# Side-chain swaps in a minibinder against SecB

The target was the preprotein translocase subunit SecB from Planococcaceae: MKDPVIKFKGYSIQQMIYQKVDSKEGSPSSKLNLSCGISEDMKFGKIIITVEFINSEVQILLTVEGLFDVKGVESKESIEEFLTVNGTAIVYPYVRSIMSMVSSLDSNNAIILPTINTTNFID

The starting design was a 70-residue minibinder: MTAKEVYEELKEKYKDNPNFKLFLREYGGKEYVIAKFKEVKDGWKEVNYIFRAEPEEVKEAVEEVVKALN

Structure prediction before any mutation:
């Protein structure tokens, strides 16, 4: 493949909150939401990843958006598959890097998100 | 509850809901339930995926989304 179906245009941090928690709950919690969007004209794609991590010391909320140009004429189903698999594979490592970097600035609280297999999102 | 048990429960409970699809996947030797839902908003056609560390949390998130869609 010389010309990919999607072209990554960059990412931006939509929200980042790092907050110390005086928590009595104490239970770790992590949430991840992935949104894969295609514009109505099918010329643009986006990946939005929202991560919330809570433990007894910290709450972190991070939302990252990646933007893509859609290239060529492909079926909508094919574009959705490329965006879900390849688009997420491009954006998620930035989310991992940001989480690791931010948490490591606090001397006792390095956090590393797990890897994911983006092919798990398709039928 | 295990991921498989949550998957089977949600699949049956929402089997007639066209907005949702449930997946049972294995990763790193551990099973996970993943919820997928579609929506159209603000000129975008979106596919959303919900991941949680615990299967019960996926159940909570799905039920919240279902209420918000009504």
């Amino acid at each position: 493949m010389k010309d990919p179906v999607i072209k990554f245009k960059g990412y931006s941090i939509q929200q980042m909150i790092y907050q110390k928690v005086d928590s009595k709950e104490g239970s770790p919690s992590s949430k991840l939401n992935l949104s894969c969007g295609i514009s109505e004209d099918m010329k643009f794609g986006k990946i939005i990843i929202t991560v919330e991590f809570i433990n007894s010391e910290v709450q972190i909320l991070l939302t990252v958006e990646g933007l893509f140009d859609v290239k060529g004429v492909e079926s909508k189903e094919s574009i959705e598959e490329f965006l879900t698999v390849n688009g997420t594979a491009i954006v998620y490592p930035y989310v991992r890097s940001i989480m690791s970097m931010v948490s490591s600035l606090d001397s006792n609280n390095a956090i590393i998100l797990p890897t994911i297999n983006t092919t798990n999102f398709i039928d | 509850m295990t991921a498989k048990e949550v998957y089977e429960e949600l699949k049956e409970k929402y089997k007639d809901n066209p907005n949702f699809k449930l997946f049972l996947r294995e990763y790193g030797g551990k099973e996970y339930v993943i919820a997928k839902f579609k929506e159209v908003k603000d000129g975008w056609k979106e596919v959303n995926y919900i991941f949680r560390a615990e299967p019960e949390e996926v159940k909570e998130a799905v039920e919240e989304v279902v209420k918000a869609l009504n």

## The site

The binder's third strand paired with the target strand running through Leu32, Leu34, Cys36 and Ile38, joined by backbone hydrogen bonds. Nearby lay the target's helical residues Lys76, Glu80 and Thr84, and its C-terminal stretch.

All structures and binding effects here came from computation, not experiment. Each variant was compared with the parent, the best design at that point, and only swaps that produced a new parent were carried forward.

## F23A, R25L and N48R

Binder Asn48 hydrogen-bonded to target Ser35, while Phe23 and Arg25, on the binder's first strand, had no lasting contacts. The variant was far less likely to bind, by the model. No reliable complex emerged, and the three effects could not be separated.

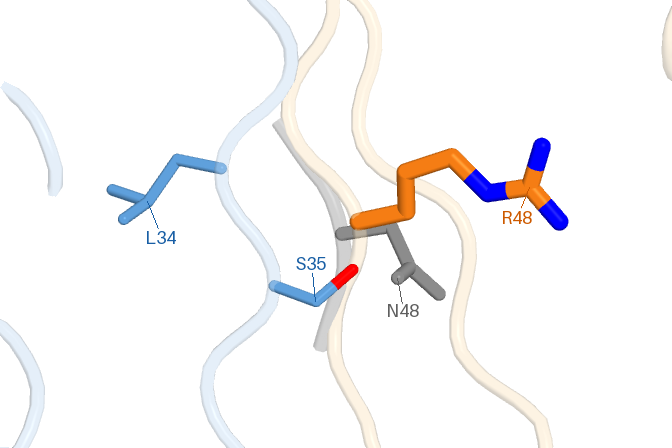
N48R beside target Leu34 and Ser35, with the old side chain gray, the new one orange and target residues blue. Dashes in these pictures mark polar contacts in a single prediction; the discussion ignores those that don't recur across predictions.

## K36Y, V40Y and W44E

Binder Trp44 covered target Gly37 to Ser39 and Phe44 to Lys46. Binder Val40 grazed target Glu40, and binder Lys36 had no steady partner. Predicted binding was far weaker, with no dependable placement. Replacing a broad ring with a charged group was a plausible cause, though it was not tested alone.

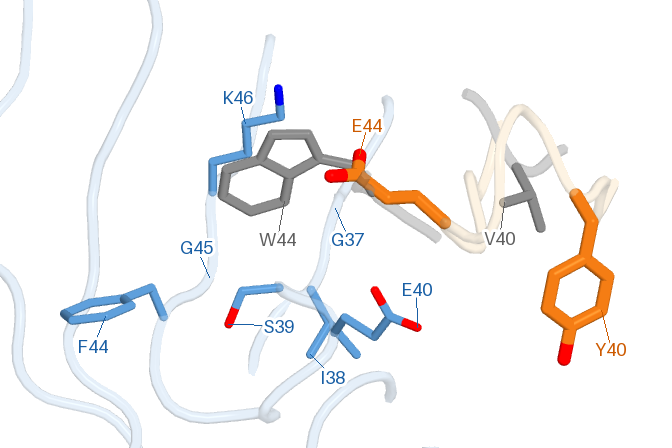
W44E and V40Y with target Gly37 to Glu40 and Phe44 to Lys46.

## K45S, F51M and A53R

On the pairing strand, binder Lys45 sat near the like charge of target Lys76, and binder Phe51 rested on target Leu32. Binder Ala53 brushed target Ser30. This variant was predicted to bind better and became the parent.

Ser45 hydrogen-bonded to target Lys76, Met51 reached both Leu32 and Phe121, and Arg53 formed a backbone hydrogen bond with Ser30. Binder Ile34 also settled against target Asn120 and Phe121. Reduced repulsion and extra packing may both have helped.

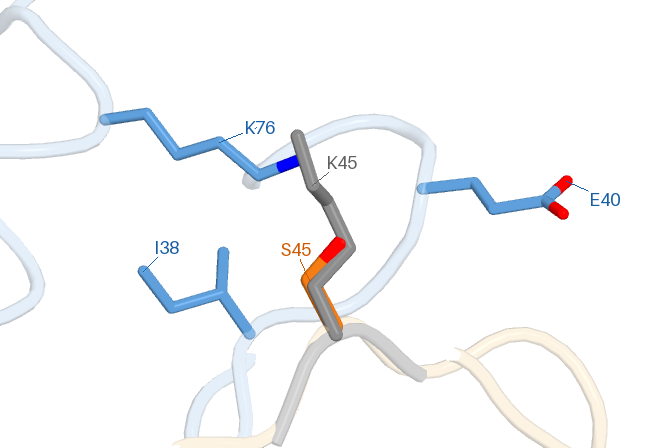
K45S with target Ile38, Glu40 and Lys76.

## Y27F and K38R

Binder Tyr27, on the first strand, lay against target Thr115 to Asn117 and hydrogen-bonded to Thr115. Binder Lys38 hardly reached target Glu80. Predicted binding was about the same. Phe27 kept only Ile116, while Arg38 formed a salt bridge with Glu80, so gains and losses may have cancelled.

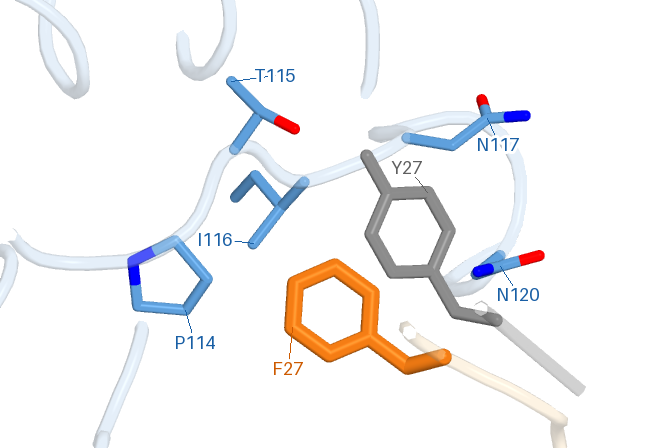
Y27F with target Pro114 to Asn117 and Asn120.

## E46F

Glu46, on the binder's pairing strand, formed a salt bridge with target Lys46. With phenylalanine there, predicted binding was stronger, and the swap was kept. The ring lay across target Ser35, Gly37, Lys46 and Ile48. Glycine leaves room on a sheet's face, and filling it was probably worth more than an ion pair competing with water.

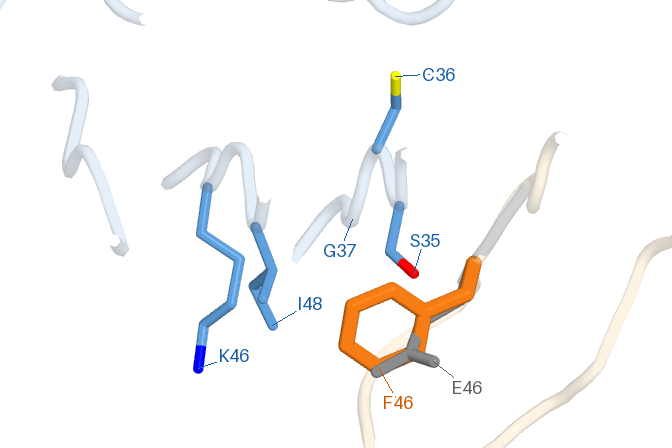
E46F with target Ser35 to Gly37, Lys46 and Ile48.

## E26Y, I34M and V47R

Binder Val47 touched target Glu80, binder Ile34 met target Asn120 and Phe121, and binder Glu26 skimmed Asn120. The variant was predicted to bind worse. Tyr26 added nothing, Met34 lost Asn120, and Arg47 gained a salt bridge with Glu80. Binder Arg52 and Arg53 lost hydrogen bonds, perhaps outweighing the new contacts.

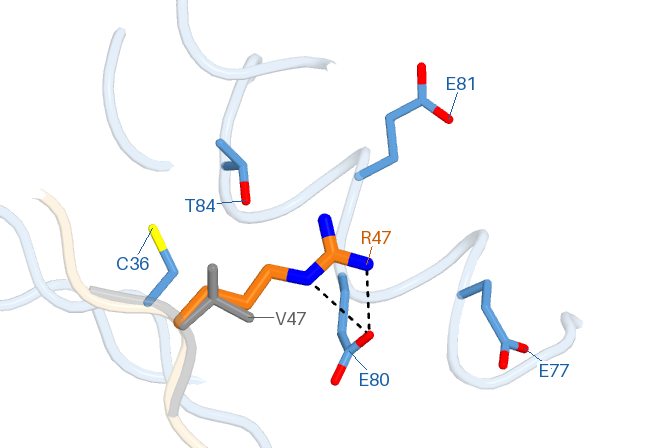
V47R with target Cys36, Glu77, Glu80, Glu81 and Thr84.

## F23W and I34Y

Binder Phe23 leaned on target Asp123, and binder Ile34 on target Asn120 and Phe121. Enlarging both made predicted binding far weaker. Neither new ring held a contact, and binder Met51 lost its backbone bond to target Leu32. The combined bulk may not have fitted against the target's C-terminal stretch.

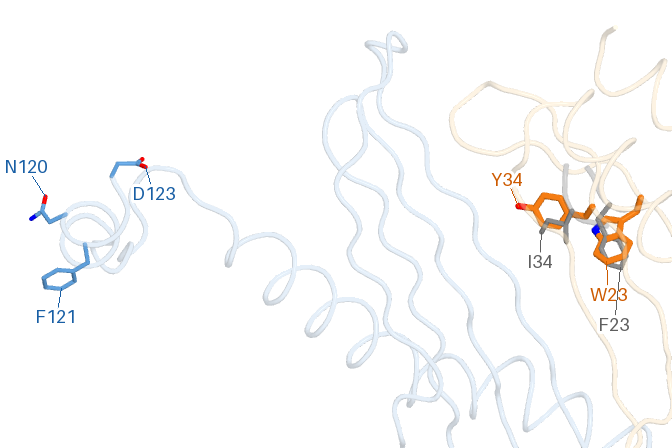
F23W and I34Y with target Asn120, Phe121 and Asp123.

## F23Y, F46R and M51Q

Binder Phe23 touched target Asp123, Phe46 covered the target's Gly37 patch, and Met51 bridged target Leu32 and Phe121. By the model, this variant was less likely to bind. Tyr23 gained a hydrogen bond to Asp123, but Arg46 put positive charge beside target Lys46, and Gln51 lost Phe121. Repulsion and lost nonpolar packing were the likely costs.

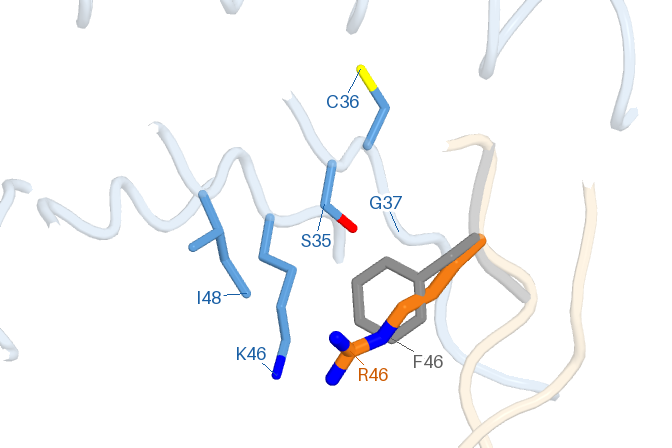
F46R with target Ser35 to Gly37, Lys46 and Ile48.

## Y27L

This swap removed the binder ring that lay along target Thr115 to Asn117. Predicted binding was much weaker, and the binder could not be placed reliably. Since phenylalanine had been tolerated alongside K38R, this parent probably depended more on the flat ring than on its hydroxyl.

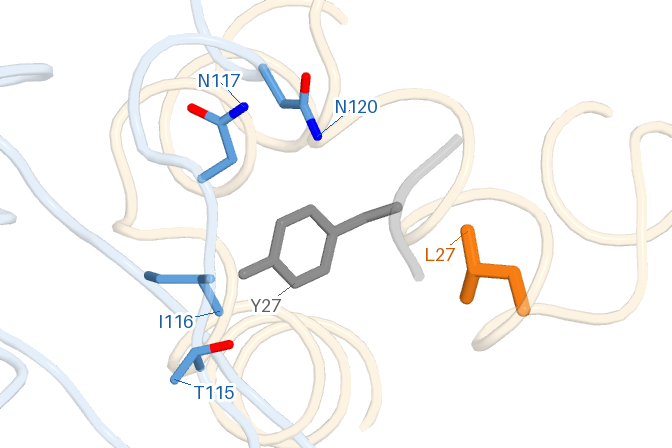
Y27L overlaid on the parent's pose, with target Thr115 to Asn117 and Asn120.

## R25Q, M51R and E57S

Binder Arg25 hydrogen-bonded to the backbone of target Asn120 and Ile122. Binder Met51 touched target Leu32 and Phe121, and the binder's helical Glu57 grazed target Ser29 and Ser30. The combination was predicted to bind worse. Gln25 and Ser57 made no lasting contacts and Arg51 lost Phe121, suggesting a looser hold on the target's C-terminal stretch.

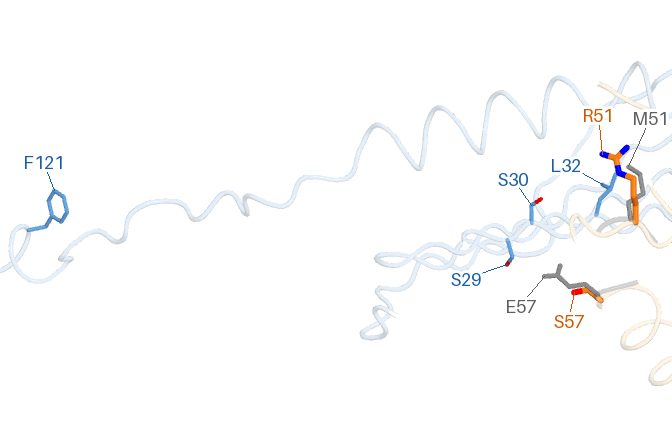
M51R and E57S with target Ser29, Ser30, Leu32 and Phe121.

## R25E

Here binder Arg25, with its bonds to target Asn120 and Ile122, was changed alone. The model rated binding far less likely and found no convincing arrangement. Glutamate cannot donate hydrogen bonds to backbone carbonyls, and target Asp123 may also have repelled it.

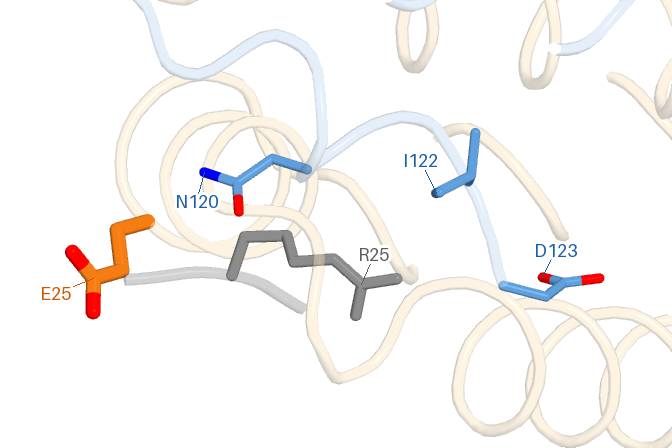
R25E overlaid on the parent's pose, with target Asn120, Ile122 and Asp123.

## F23P, Y27H and R52Y

Binder Phe23 and Tyr27 contacted the target's C-terminal stretch, while loop residue Arg52 touched target Lys31 and hydrogen-bonded to Leu32 and Asn33. The variant was predicted to bind far worse. Pro23 and His27 lost contact, and Tyr52 kept only Lys31. Proline, lacking a backbone NH, may have disrupted the binder's first strand.

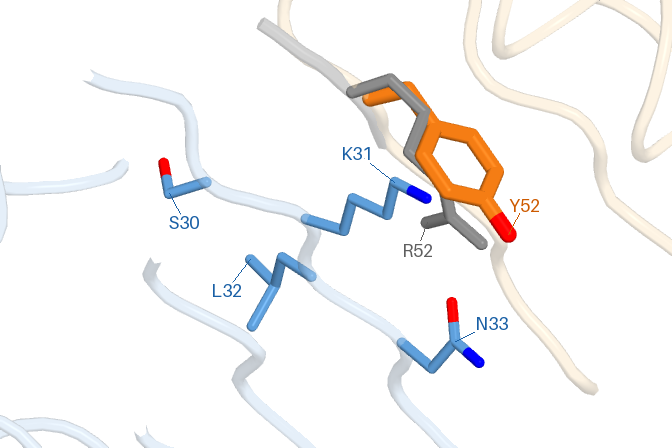
R52Y with target Ser30 to Asn33.

## S45Y

Binder Ser45 hydrogen-bonded to target Lys76 and, through its backbone, to Ile38. Tyrosine left predicted binding essentially unchanged. It kept the backbone bond and rested on target Glu40 and Lys76, apparently a fair trade for the side-chain hydrogen bond.

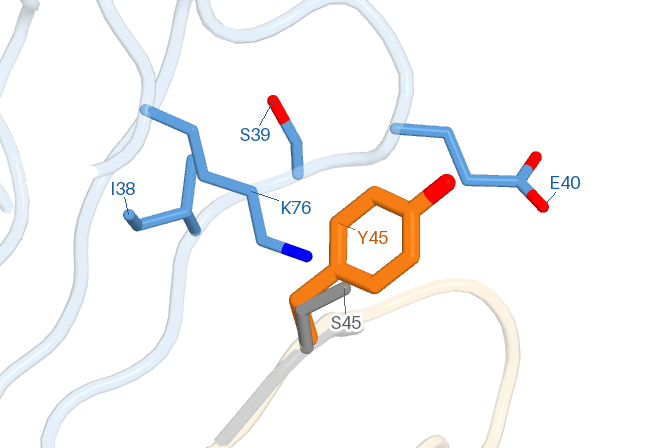
S45Y with target Ile38 to Glu40 and Lys76.

## I34P, I50P and M51Q

Binder Ile34 and Met51 shared target Phe121, and binder Ile50 lightly touched target Leu32 and Asn33. Binding became much less likely, by the model, with no trustworthy complex. Two prolines within strands probably damaged the binder's sheet and its pairing edge.

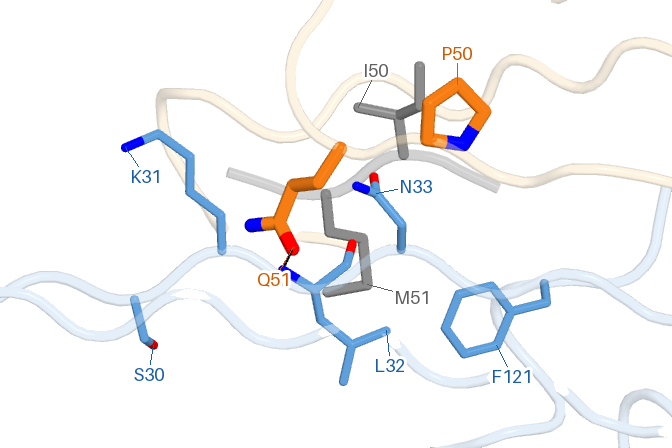
M51Q and I50P with target Ser30 to Asn33 and Phe121.

## R52W and V58I

Binder Arg52 engaged target Lys31 to Asn33, whereas Val58, in the binder's second helix, had no steady contact. Predicted binding was stronger, making this the new parent.

Trp52 nestled among target Ser30, Lys31, Leu32, Tyr92, Pro114 and Ile116, and binder Arg53 took over the hydrogen bonds to Leu32 and Asn33. Binder Phe23 gained target Phe121 and Ile122. Ile58 stayed out of contact, so tryptophan was the likelier contributor, although neither swap was tested alone.

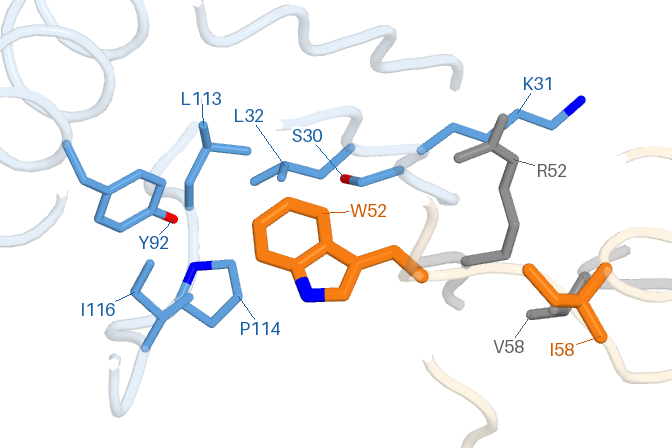
R52W and V58I with target Ser30 to Leu32, Tyr92, Pro114 and Ile116.

## Y27K

In this parent, binder Tyr27 only grazed target Pro114 and Thr115. The lysine variant was predicted to bind about as well. Lys27 hydrogen-bonded to the backbone of Thr115. The contrast with Y27L could reflect that bond, or a reduced need for the ring once binder Trp52 covered target Ile116.

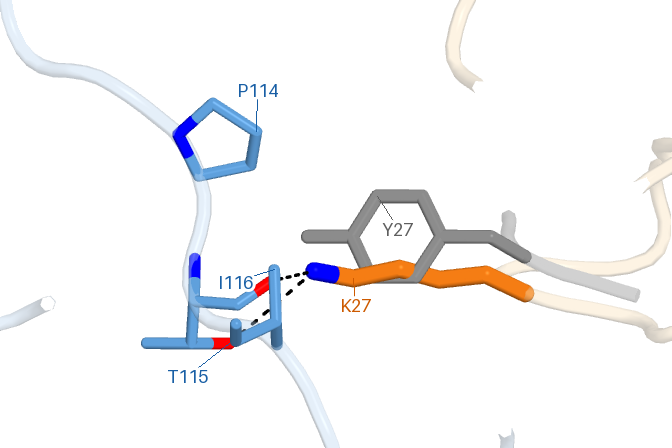
Y27K with target Pro114, Thr115 and Ile116.

## S45N, M51F and W52D

Binder Ser45 bonded to target Lys76, Met51 paired with target Leu32, and Trp52 reached the patch around target Tyr92. Predicted binding weakened. Asn45 kept its bonds, and Phe51 packed more widely but lost its backbone bond. Asp52 hydrogen-bonded to target Ser30 and Leu32 yet left Tyr92, Pro114 and Ile116, plausibly the main cost.

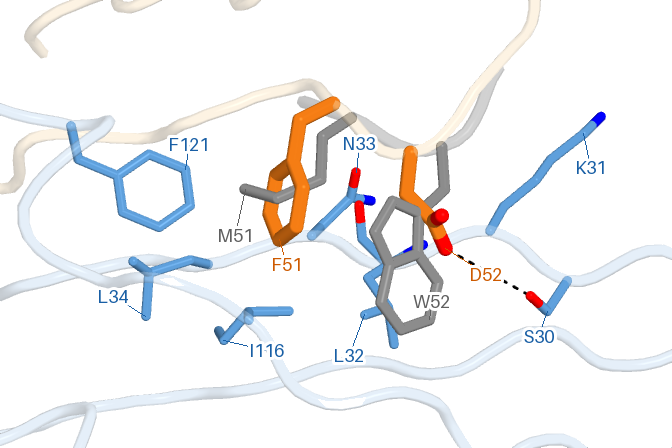
W52D and M51F with target Ser30 to Leu34, Ile116 and Phe121.

## K21R and R53D

Binder Lys21 formed a salt bridge with target Asp123, and binder Arg53 engaged target Lys31 to Asn33. This pair was predicted to bind far worse. Arg21 kept the bridge, Asp53 shifted to target Ser29 and Ser30, and binder Phe23 and Arg25 both lost target Ile122. These changes did not readily explain so large a drop.

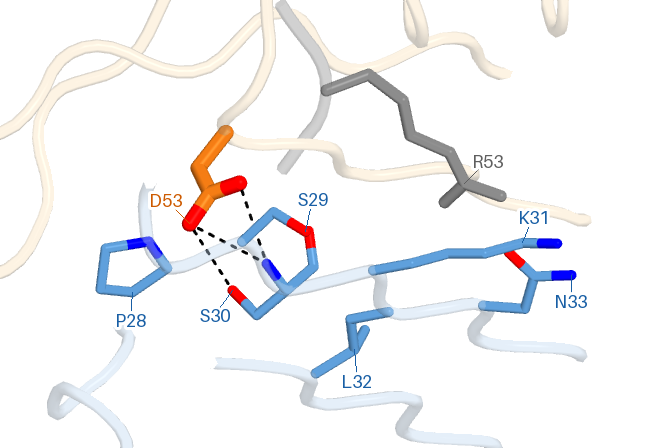
R53D with target Pro28 to Asn33.

## The resulting design

The best design carried K45S, E46F, F51M, R52W, A53R and V58I, and was predicted to bind far better than the start, with a confidently modelled interface: MTAKEVYEELKEKYKDNPNFKLFLREYGGKEYVIAKFKEVKDGWSFVNYIMWREPEEIKEAVEEVVKALN

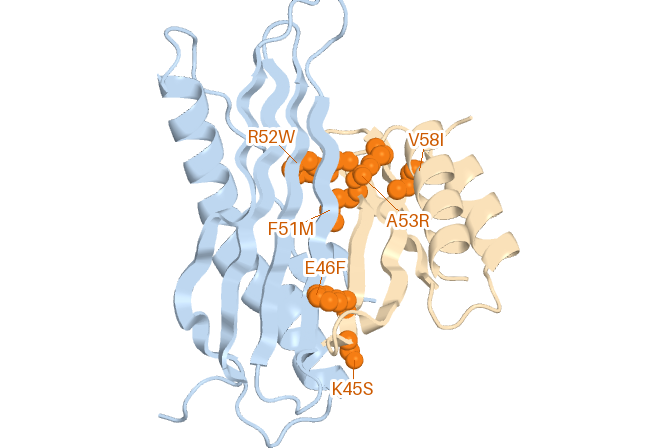
The final complex, with the target pale blue, the binder pale orange and side chains changed from the start as orange spheres.

## What this target wanted

The predictions favored an intact binder strand, paired through positions 45, 47, 49 and 51 and reinforced by nonpolar packing. Trp44 and Phe46 supplied rings around target Gly37, Met51 bridged target Leu32 and Phe121, and Trp52 reached target Tyr92, Pro114 and Ile116. Binder position 45 accepted neutral serine or tyrosine, and Arg53 supplied hydrogen bonds just beyond the strand.

They also favored a second hold on the target's C-terminal stretch, through nonpolar binder Phe23 and Ile34, positive Lys21 and the hydrogen-bond donor Arg25. Predicted binding suffered with glutamate at binder position 25 or leucine at 27. It also fell in combinations containing strand prolines, larger rings at 23 and 34 together, arginine at 46, polar residues at 51, or acidic residues at 44, 52 or 53.